A tyrosine in a loop, flanked by strands bearing nonpolar side chains, marked the site addressed on the target, an isochorismatase from Burkholderiaceae (possibly a single domain of it). The binder was a nanobody. All structures and binding effects were computed rather than measured, and may be in error.

Target sequence: MNRVTPIQHSPYTVSVYPIEQEPGLWFATYMIAEYRNGAERIVANVAMRHDTHRSEARARQAARRAGEHAAARLRQQ

Starting nanobody: QLQLVESGGGLVQAGGSMRLSCAASRNIGLYVMGWHRQAPGKQRELVAKIVGEYTKYADSVKGRFTISRDNTKNTVYLQMNSLKVEDTAVYYCAAKGLFSGKSYWGQGTQVTVSS

The two are predicted to dock like this:
């Protein structure tokens, strides 16, 4: 295992936004922005409505994980 | 830089309605957009915010105020119904970058509700 993944390239970044659906019940949205030609545009906006958690922090963590996974798949295309 | 310009404030009688507008210089889809207010002698408080399809309101305005947006005009609105004297404040448009984390504020518009 000596392959070095190229360090330049990823035009995709992930942002997460937590939503308290009702007191004590959280989910989050993840969003992916593509940065191309000096501009940014949102290319994914996924509300994880069925992946609920007791805390904001856990909802953020779940959405971060899912968003980074999705961004990784976009980078492979 | 994001520039925010509020309009629509003024004097209104209690029980009346008023709509505030906030024109943004860039695509509002990249931001959490919101309205805050500050009454004399009080701390600034969140009134309403919108991001994507999600909205959230202060308890004191639920059922009376509606935040909305028009992405084609890069404009956010605050429809204020059943106004009370307690709603008197300077209202500020605010934006927080979803990716940058940076916050931007308008200069504010005065809303005065007379009895």
């Amino acid at each position: 295992m000596n392959r070095v993944t190229p360090i330049q390239h990823s035009p995709y970044t992930v942002s997460v936004y937590p939503i308290e659906q009702e007191p004590g019940l959280w989910f989050a949205t993840y969003m992916i922005a593509e940065y191309r030609n000096g501009a940014e545009r949102i290319v994914a906006n996924v509300a994880m409505r069925h992946d609920t958690h007791r805390s904001e922090a856990r909802a953020r963590q779940a959405a971060r994980r899912a968003g980074e996974h999705a961004a990784a798949r976009l980078r492979q295309q | 830089q994001l520039q925010l310009v509020e309009s629509g404030g003024g004097l209104v009688q209690a029980g009346g309605s008023m709509r505030l507008s906030c024109a943004a210089s860039r695509n509002i889809g990249l931001y959490v957009m919101g309205w805050h207010r500050q009454a004399p002698g009080k701390q600034r408080e969140l009134v309403a915010k919108i991001v994507g399809e999600y909205t959230k309101y202060a308890d004191s305005v639920k059922g009376r105020f509606t935040i909305s947006r028009d992405n084609t005009k890069n404009t956010v609105y605050l429809q204020m119904n059943s106004l009370k004297v307690e709603d008197t404040a300077v209202y500020y448009c605010a934006a927080k970058g979803l990716f940058s984390g940076k916050s931007y504020w308008g200069q504010g518009t005065q809303v005065t509700v007379s009895s």

Numbering ran sequentially along each chain, not by an antibody scheme. In the starting model, binder Val32, Lys49 and Val51 met that tyrosine, target Tyr17, while binder Leu30, Tyr54, Leu98 and Phe99 lay against the strands.

## Step 1: F99L

The F99L variant showed a predicted loss of binding relative to the starting design. Binder Phe99, in CDR3, had rested on target Val14, Ser15, Met31, Ile32 and Ala33. With leucine, the complex could not be modelled reliably, perhaps because this broad patch needed a flat ring. Phe99 was kept.

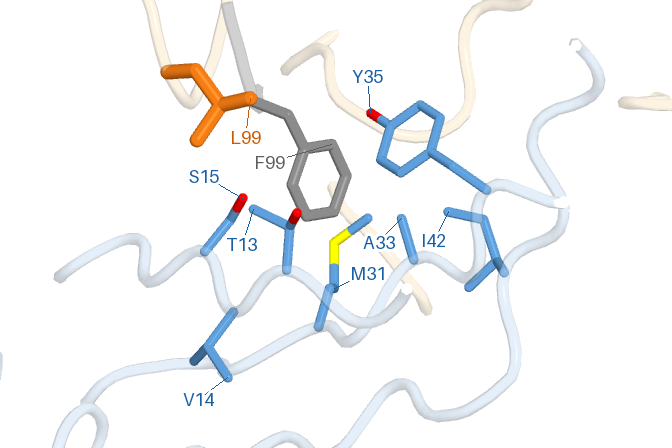
F99L near target Val14, Met31 and Ala33, with the old side chain gray, the new one orange and target residues blue. Here and below, any dashes link polar atoms that lie close in one sampled model; the text goes by what most predictions agree on, which may be fewer bonds.

## Step 2: K49V

K49V seemed to hurt predicted binding. Binder Lys49, in CDR2, had donated a hydrogen bond to target Tyr17, which a short, nonpolar valine cannot do. The variant had no dependable placement and was dropped.

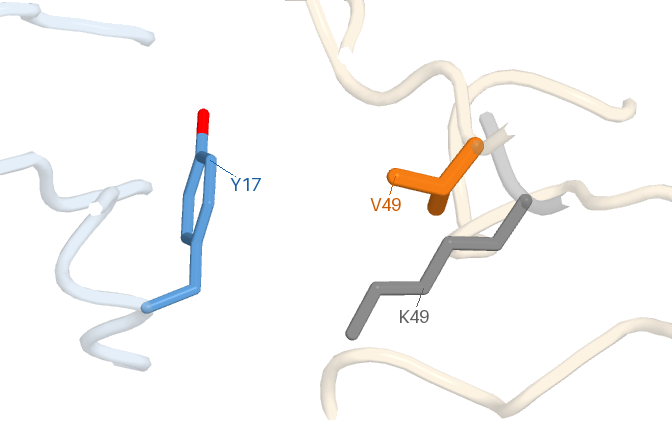
K49V beside target Tyr17.

## Step 3: V32L

Checked in silico, V32L looked like a downgrade. Binder Val32, in CDR1, had leaned on target Tyr17. The longer leucine may have crowded that ring, though the model was too uncertain to show it. Valine stayed.

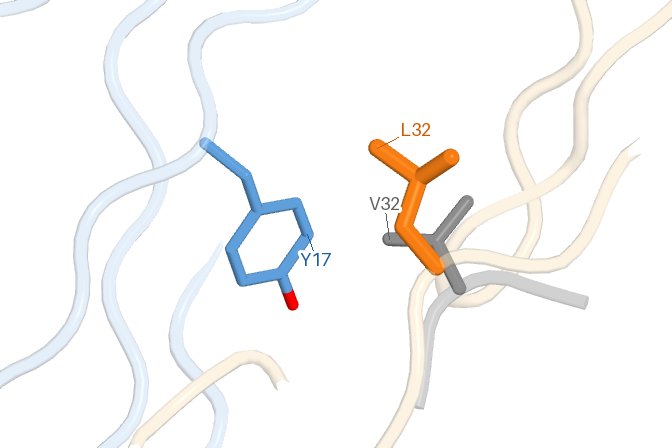
V32L beside target Tyr17.

## Step 4: F99H

With F99H, the nanobody was predicted to bind less readily. Histidine kept a ring, but a smaller, more polar one that probably suited target Val14, Met31 and Ile32 less well. No clear binding mode emerged, and Phe99 remained.

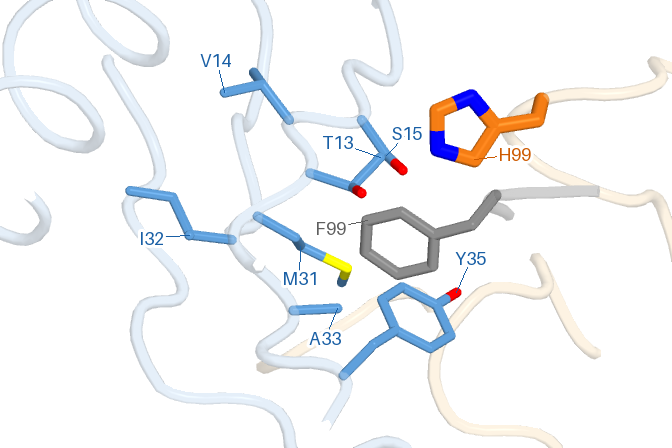
F99H near target Val14, Met31 and Ile32.

## Step 5: T55I

T55I was computed to be unfavorable and was discarded. Binder Thr55, in CDR2, had made no persistent contact with the target, and the variant could not be placed with confidence, so contacts did not explain the loss.

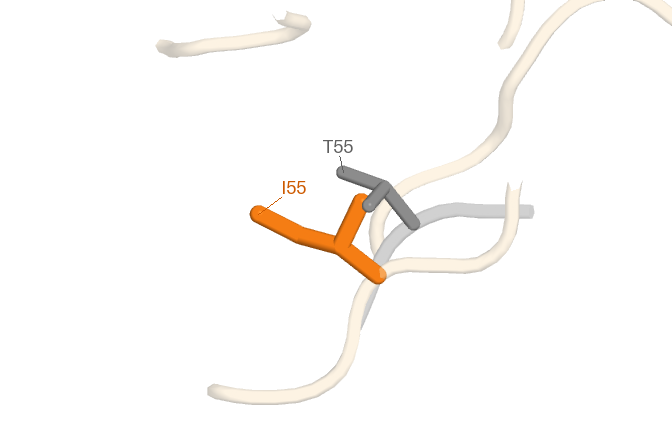
T55I, with no target residue close enough to be drawn.

## Step 6: L30S

The L30S variant showed a predicted gain in binding. Binder Leu30, in CDR1, had lain against target Glu40 and Ile42. Serine kept the Ile42 contact and hydrogen-bonded to Glu40, its hydroxyl plausibly a better partner for a carboxylate. Although binder Val32 and Lys49 lost their contacts with target Tyr17, this became the working design.

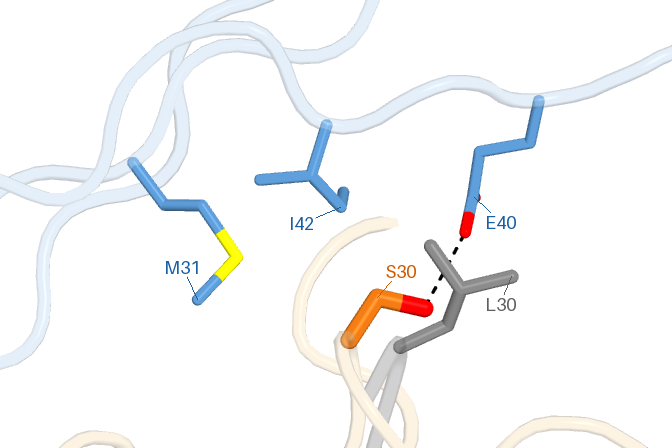
L30S near target Met31, Glu40 and Ile42.

## Step 7: Y54F

Y54F appeared to help modelled binding. In the working design, CDR2 residue Tyr54 had touched target Ile19 and hydrogen-bonded to the Glu20 backbone. Phenylalanine gave up that bond but settled against target Ile19, Phe27, Ala47 and Arg49. Removing the hydroxyl apparently freed the ring to cover more nonpolar surface. The replacement was carried forward.

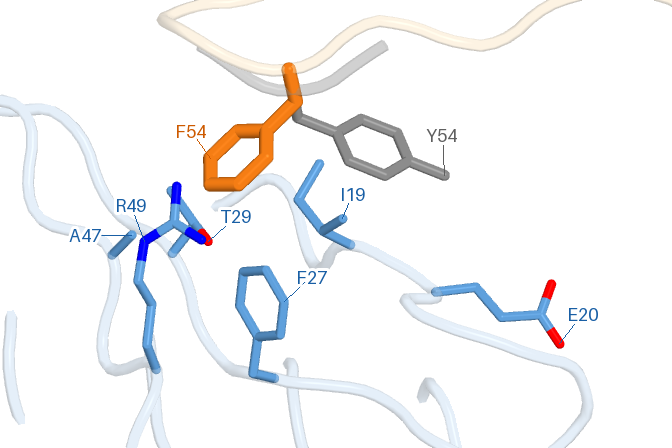
Y54F among target Ile19, Glu20, Phe27, Ala47 and Arg49.

## Step 8: F99Y

In silico, F99Y looked like a severe downgrade. Binder Phe99 by now reached target Thr13 as well as its original patch, whereas the tyrosine variant gave no trustworthy complex. Burying a hydroxyl without a partner may have been costly. Phenylalanine was retained.

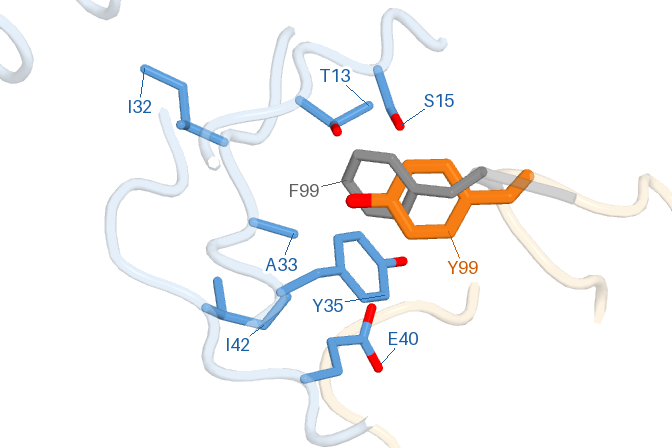
F99Y near target Thr13, Ser15, Ile32 and Ala33.

## Step 9: F99T

Carrying F99T, the nanobody was expected to bind far less readily. Its position on the target was unresolved, but a small, polar threonine presumably could not bridge target Thr13 to Ser15 and Met31 to Ala33 as the ring had. The working design stood.

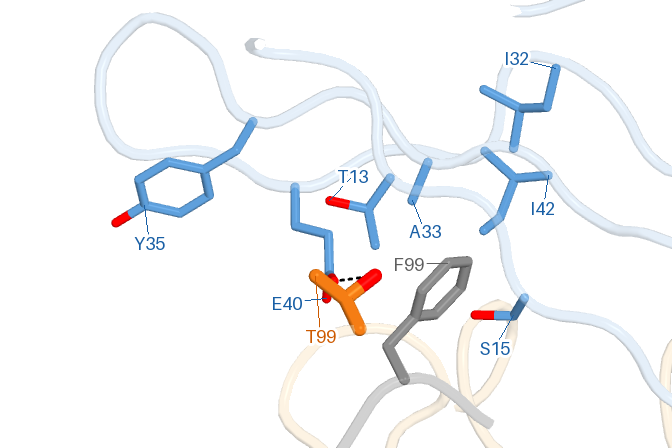
F99T near target Thr13, Ser15, Ile32 and Ala33.

## Step 10: S30Y and G52P

Together, S30Y and G52P were predicted to be strongly unfavorable. Binder Tyr30 exchanged serine's hydrogen bond for bonds to the backbone of target Glu40 and Ile42, and also touched Arg41. In CDR2, Pro52 only grazed target Asn45, as glycine had.

Elsewhere, binder Val32 and Lys49 regained target Tyr17 while binder Leu98 lost it, and binder Phe99 traded target Val14 for Ile42. This suggested a shifted interface, attributable to neither replacement alone. Both were dropped.

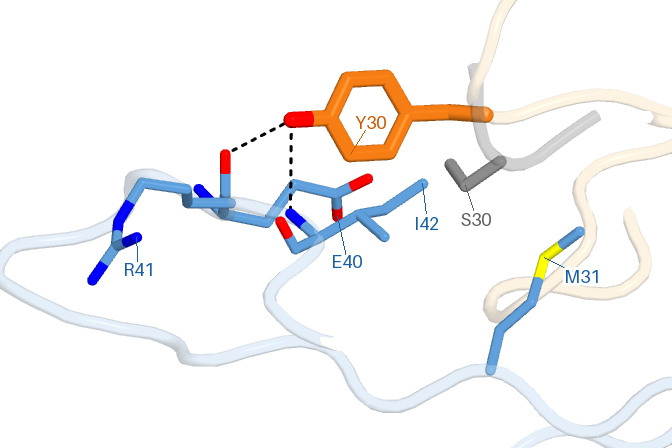
S30Y near target Glu40, Arg41 and Ile42.

## Step 11: Y31F and G52S

The variant with Y31F and G52S gave a computed gain over the working design. Binder residue 31, in CDR1, held no stable target contact before or after. Binder Ser52 hydrogen-bonded to target Asn45 and rested against Tyr17, where glycine had merely brushed Asn45. These contacts offered a possible explanation, but neither replacement was tested alone. Both were carried forward.

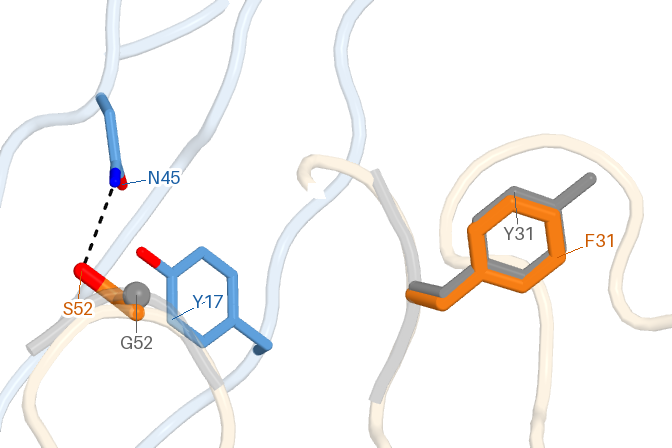
G52S and Y31F, with target Tyr17 and Asn45.

## Step 12: S52L

S52L seemed to weaken predicted binding. Leucine reached target Thr29, Met31 and Asn45, but lost serine's hydrogen bond to Asn45 and its contact with Tyr17. A small polar group appeared to be worth more here than nonpolar bulk, and binder Ser52 stayed.

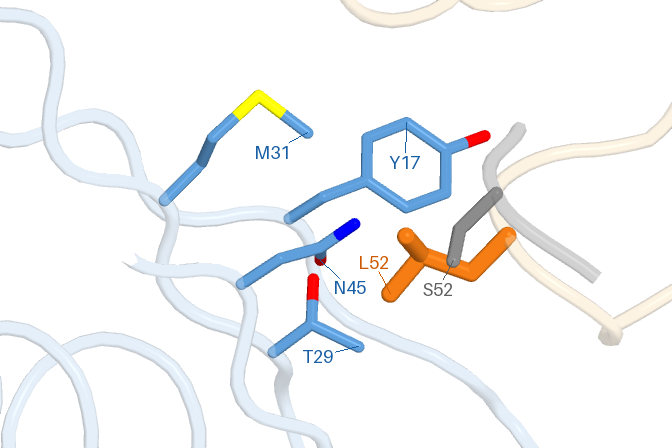
S52L among target Tyr17, Thr29, Met31 and Asn45.

## Step 13: S30Q and F54W

Modelled together, S30Q and F54W looked like a major downgrade. Binder Gln30 still touched target Ile42, but its hydrogen bond went to the Glu40 backbone. Binder Trp54 kept all of phenylalanine's partners and added target Gln21. Either larger side chain may have fitted poorly, though the contacts did not explain so large a loss. Neither was kept.

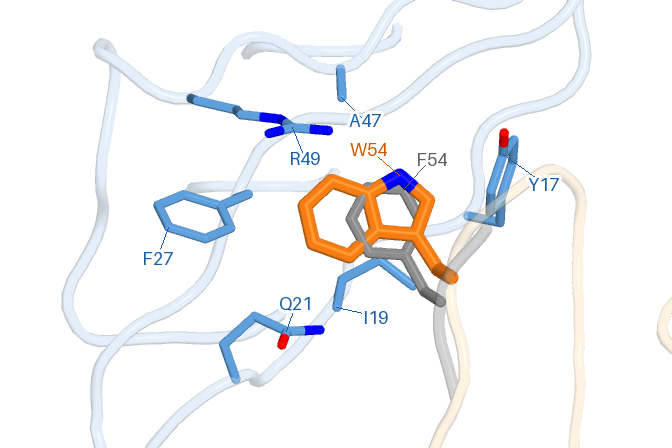
F54W among target Ile19, Gln21, Phe27, Ala47 and Arg49.

## Step 14: E53D and L98T

With E53D and L98T, the nanobody was predicted to bind much less readily. In CDR2, Asp53 preserved glutamate's salt bridge to target Arg49. In CDR3, Thr98 still touched target Tyr17 but lost leucine's contact with Met31 and its backbone hydrogen bond to Ser15. Those losses may have mattered, although a cost from the shorter aspartate could not be excluded. The pair was rejected.

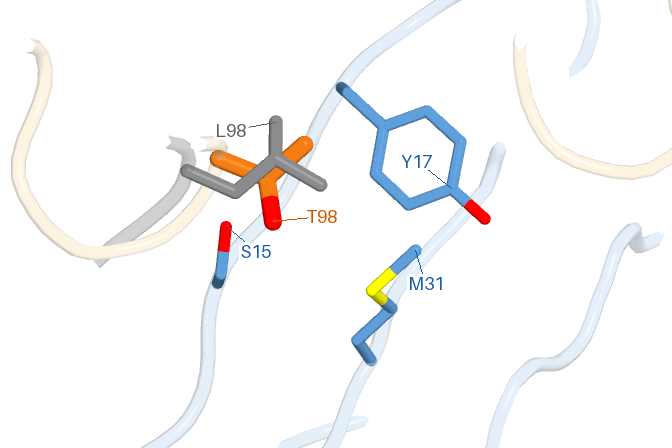
L98T near target Ser15, Tyr17 and Met31.

## Step 15: S30I

S30I was unfavorable in the prediction. Isoleucine lay against target Glu40 and Ile42 without a hydrogen bond, much as the original leucine had. This supported the inference that serine's bond to Glu40 was useful, and binder Ser30 remained.

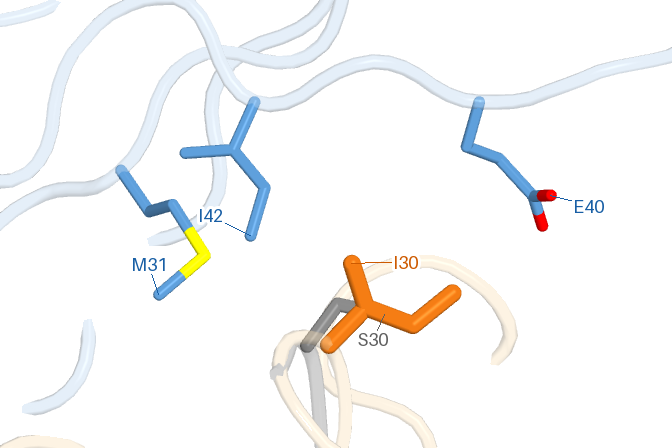
S30I near target Met31, Glu40 and Ile42.

## Step 16: L98I

The L98I variant showed a computed loss relative to the working design and was set aside. Isoleucine kept the backbone hydrogen bond to target Ser15 and the packing with Tyr17 and Met31, so the contacts left the result unexplained. Branching closer to the backbone may have been harder to accommodate.

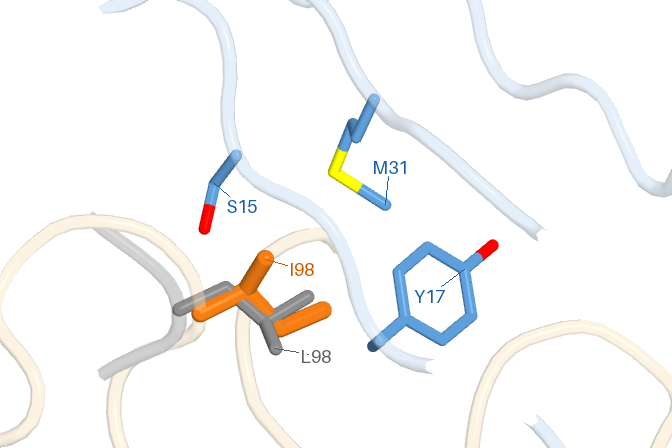
L98I near target Ser15, Tyr17 and Met31.

## Step 17: S30Y and V51L

S30Y with V51L seemed to hurt predicted binding badly. Binder Ser30 had bonded to target Glu40, and Val51, in CDR2, had rested on target Tyr17. No reliable arrangement was found for the variant. Both pairs containing Tyr30 fared poorly, but its own effect was never isolated. Neither replacement was adopted.

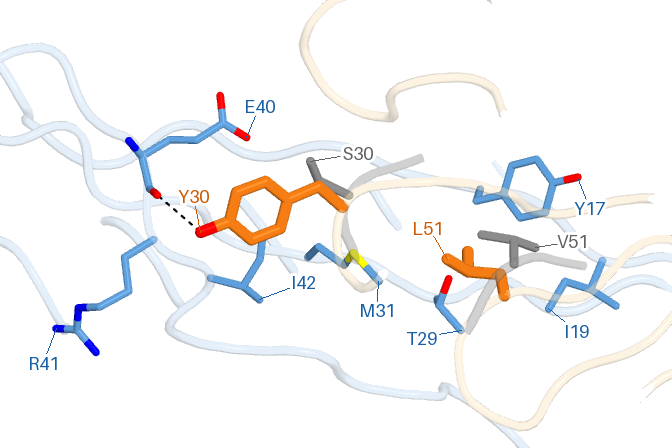
S30Y and V51L, with target Tyr17, Ile19, Glu40 and Ile42.

## Step 18: S30N and F54N

Checked computationally, S30N with F54N looked like a steep downgrade and was discarded. The bound geometry was uncertain. Binder Asn54 lacked the ring that had covered target Ile19, Phe27 and Ala47, and binder Asn30 may not have reproduced serine's bond to target Glu40. The two effects could not be separated.

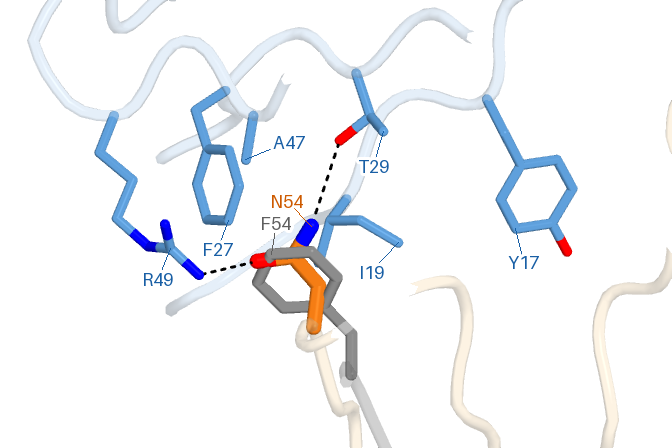
F54N among target Ile19, Phe27, Ala47 and Arg49.

## Final design

The best design came from step 11 and carried L30S, Y31F, G52S and Y54F. Its predicted binding was far better than that of the starting nanobody, and its interface was modelled with confidence.

Final sequence: QLQLVESGGGLVQAGGSMRLSCAASRNIGSFVMGWHRQAPGKQRELVAKIVSEFTKYADSVKGRFTISRDNTKNTVYLQMNSLKVEDTAVYYCAAKGLFSGKSYWGQGTQVTVSS

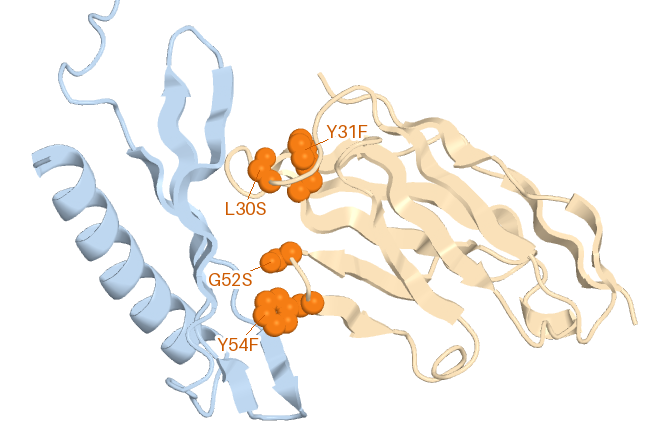
The final complex, with the target pale blue, the binder pale orange and side chains that differ from the start as orange spheres.

## What the predictions favored

The predictions favored phenylalanine on two largely nonpolar patches: binder Phe99 across target Thr13 to Ser15 and Met31 to Ala33, and binder Phe54 against target Ile19, Phe27, Ala47 and Arg49. Binder Leu98 covered target Tyr17 and Met31 and made a backbone bond to Ser15, while binder Val51 also met Tyr17.

Small hydrogen-bonding side chains were preferred at binder positions 30 and 52, where serines paired with target Glu40 and Asn45. Salt bridges from binder Glu53 to target Arg49 and from binder Lys56 to target Glu20 completed the interface, though neither was tested alone.

On the binder, the predictions argued against leucine, histidine, tyrosine or threonine at 99, isoleucine at 98, and bulky aliphatic residues at 30 or 52. V32L, K49V and T55I were also unfavorable in the starting design. Tryptophan and asparagine at 54 fared poorly, but were tried only alongside other replacements. Overall, matching size and polarity to each patch appeared to matter more than touching additional target residues.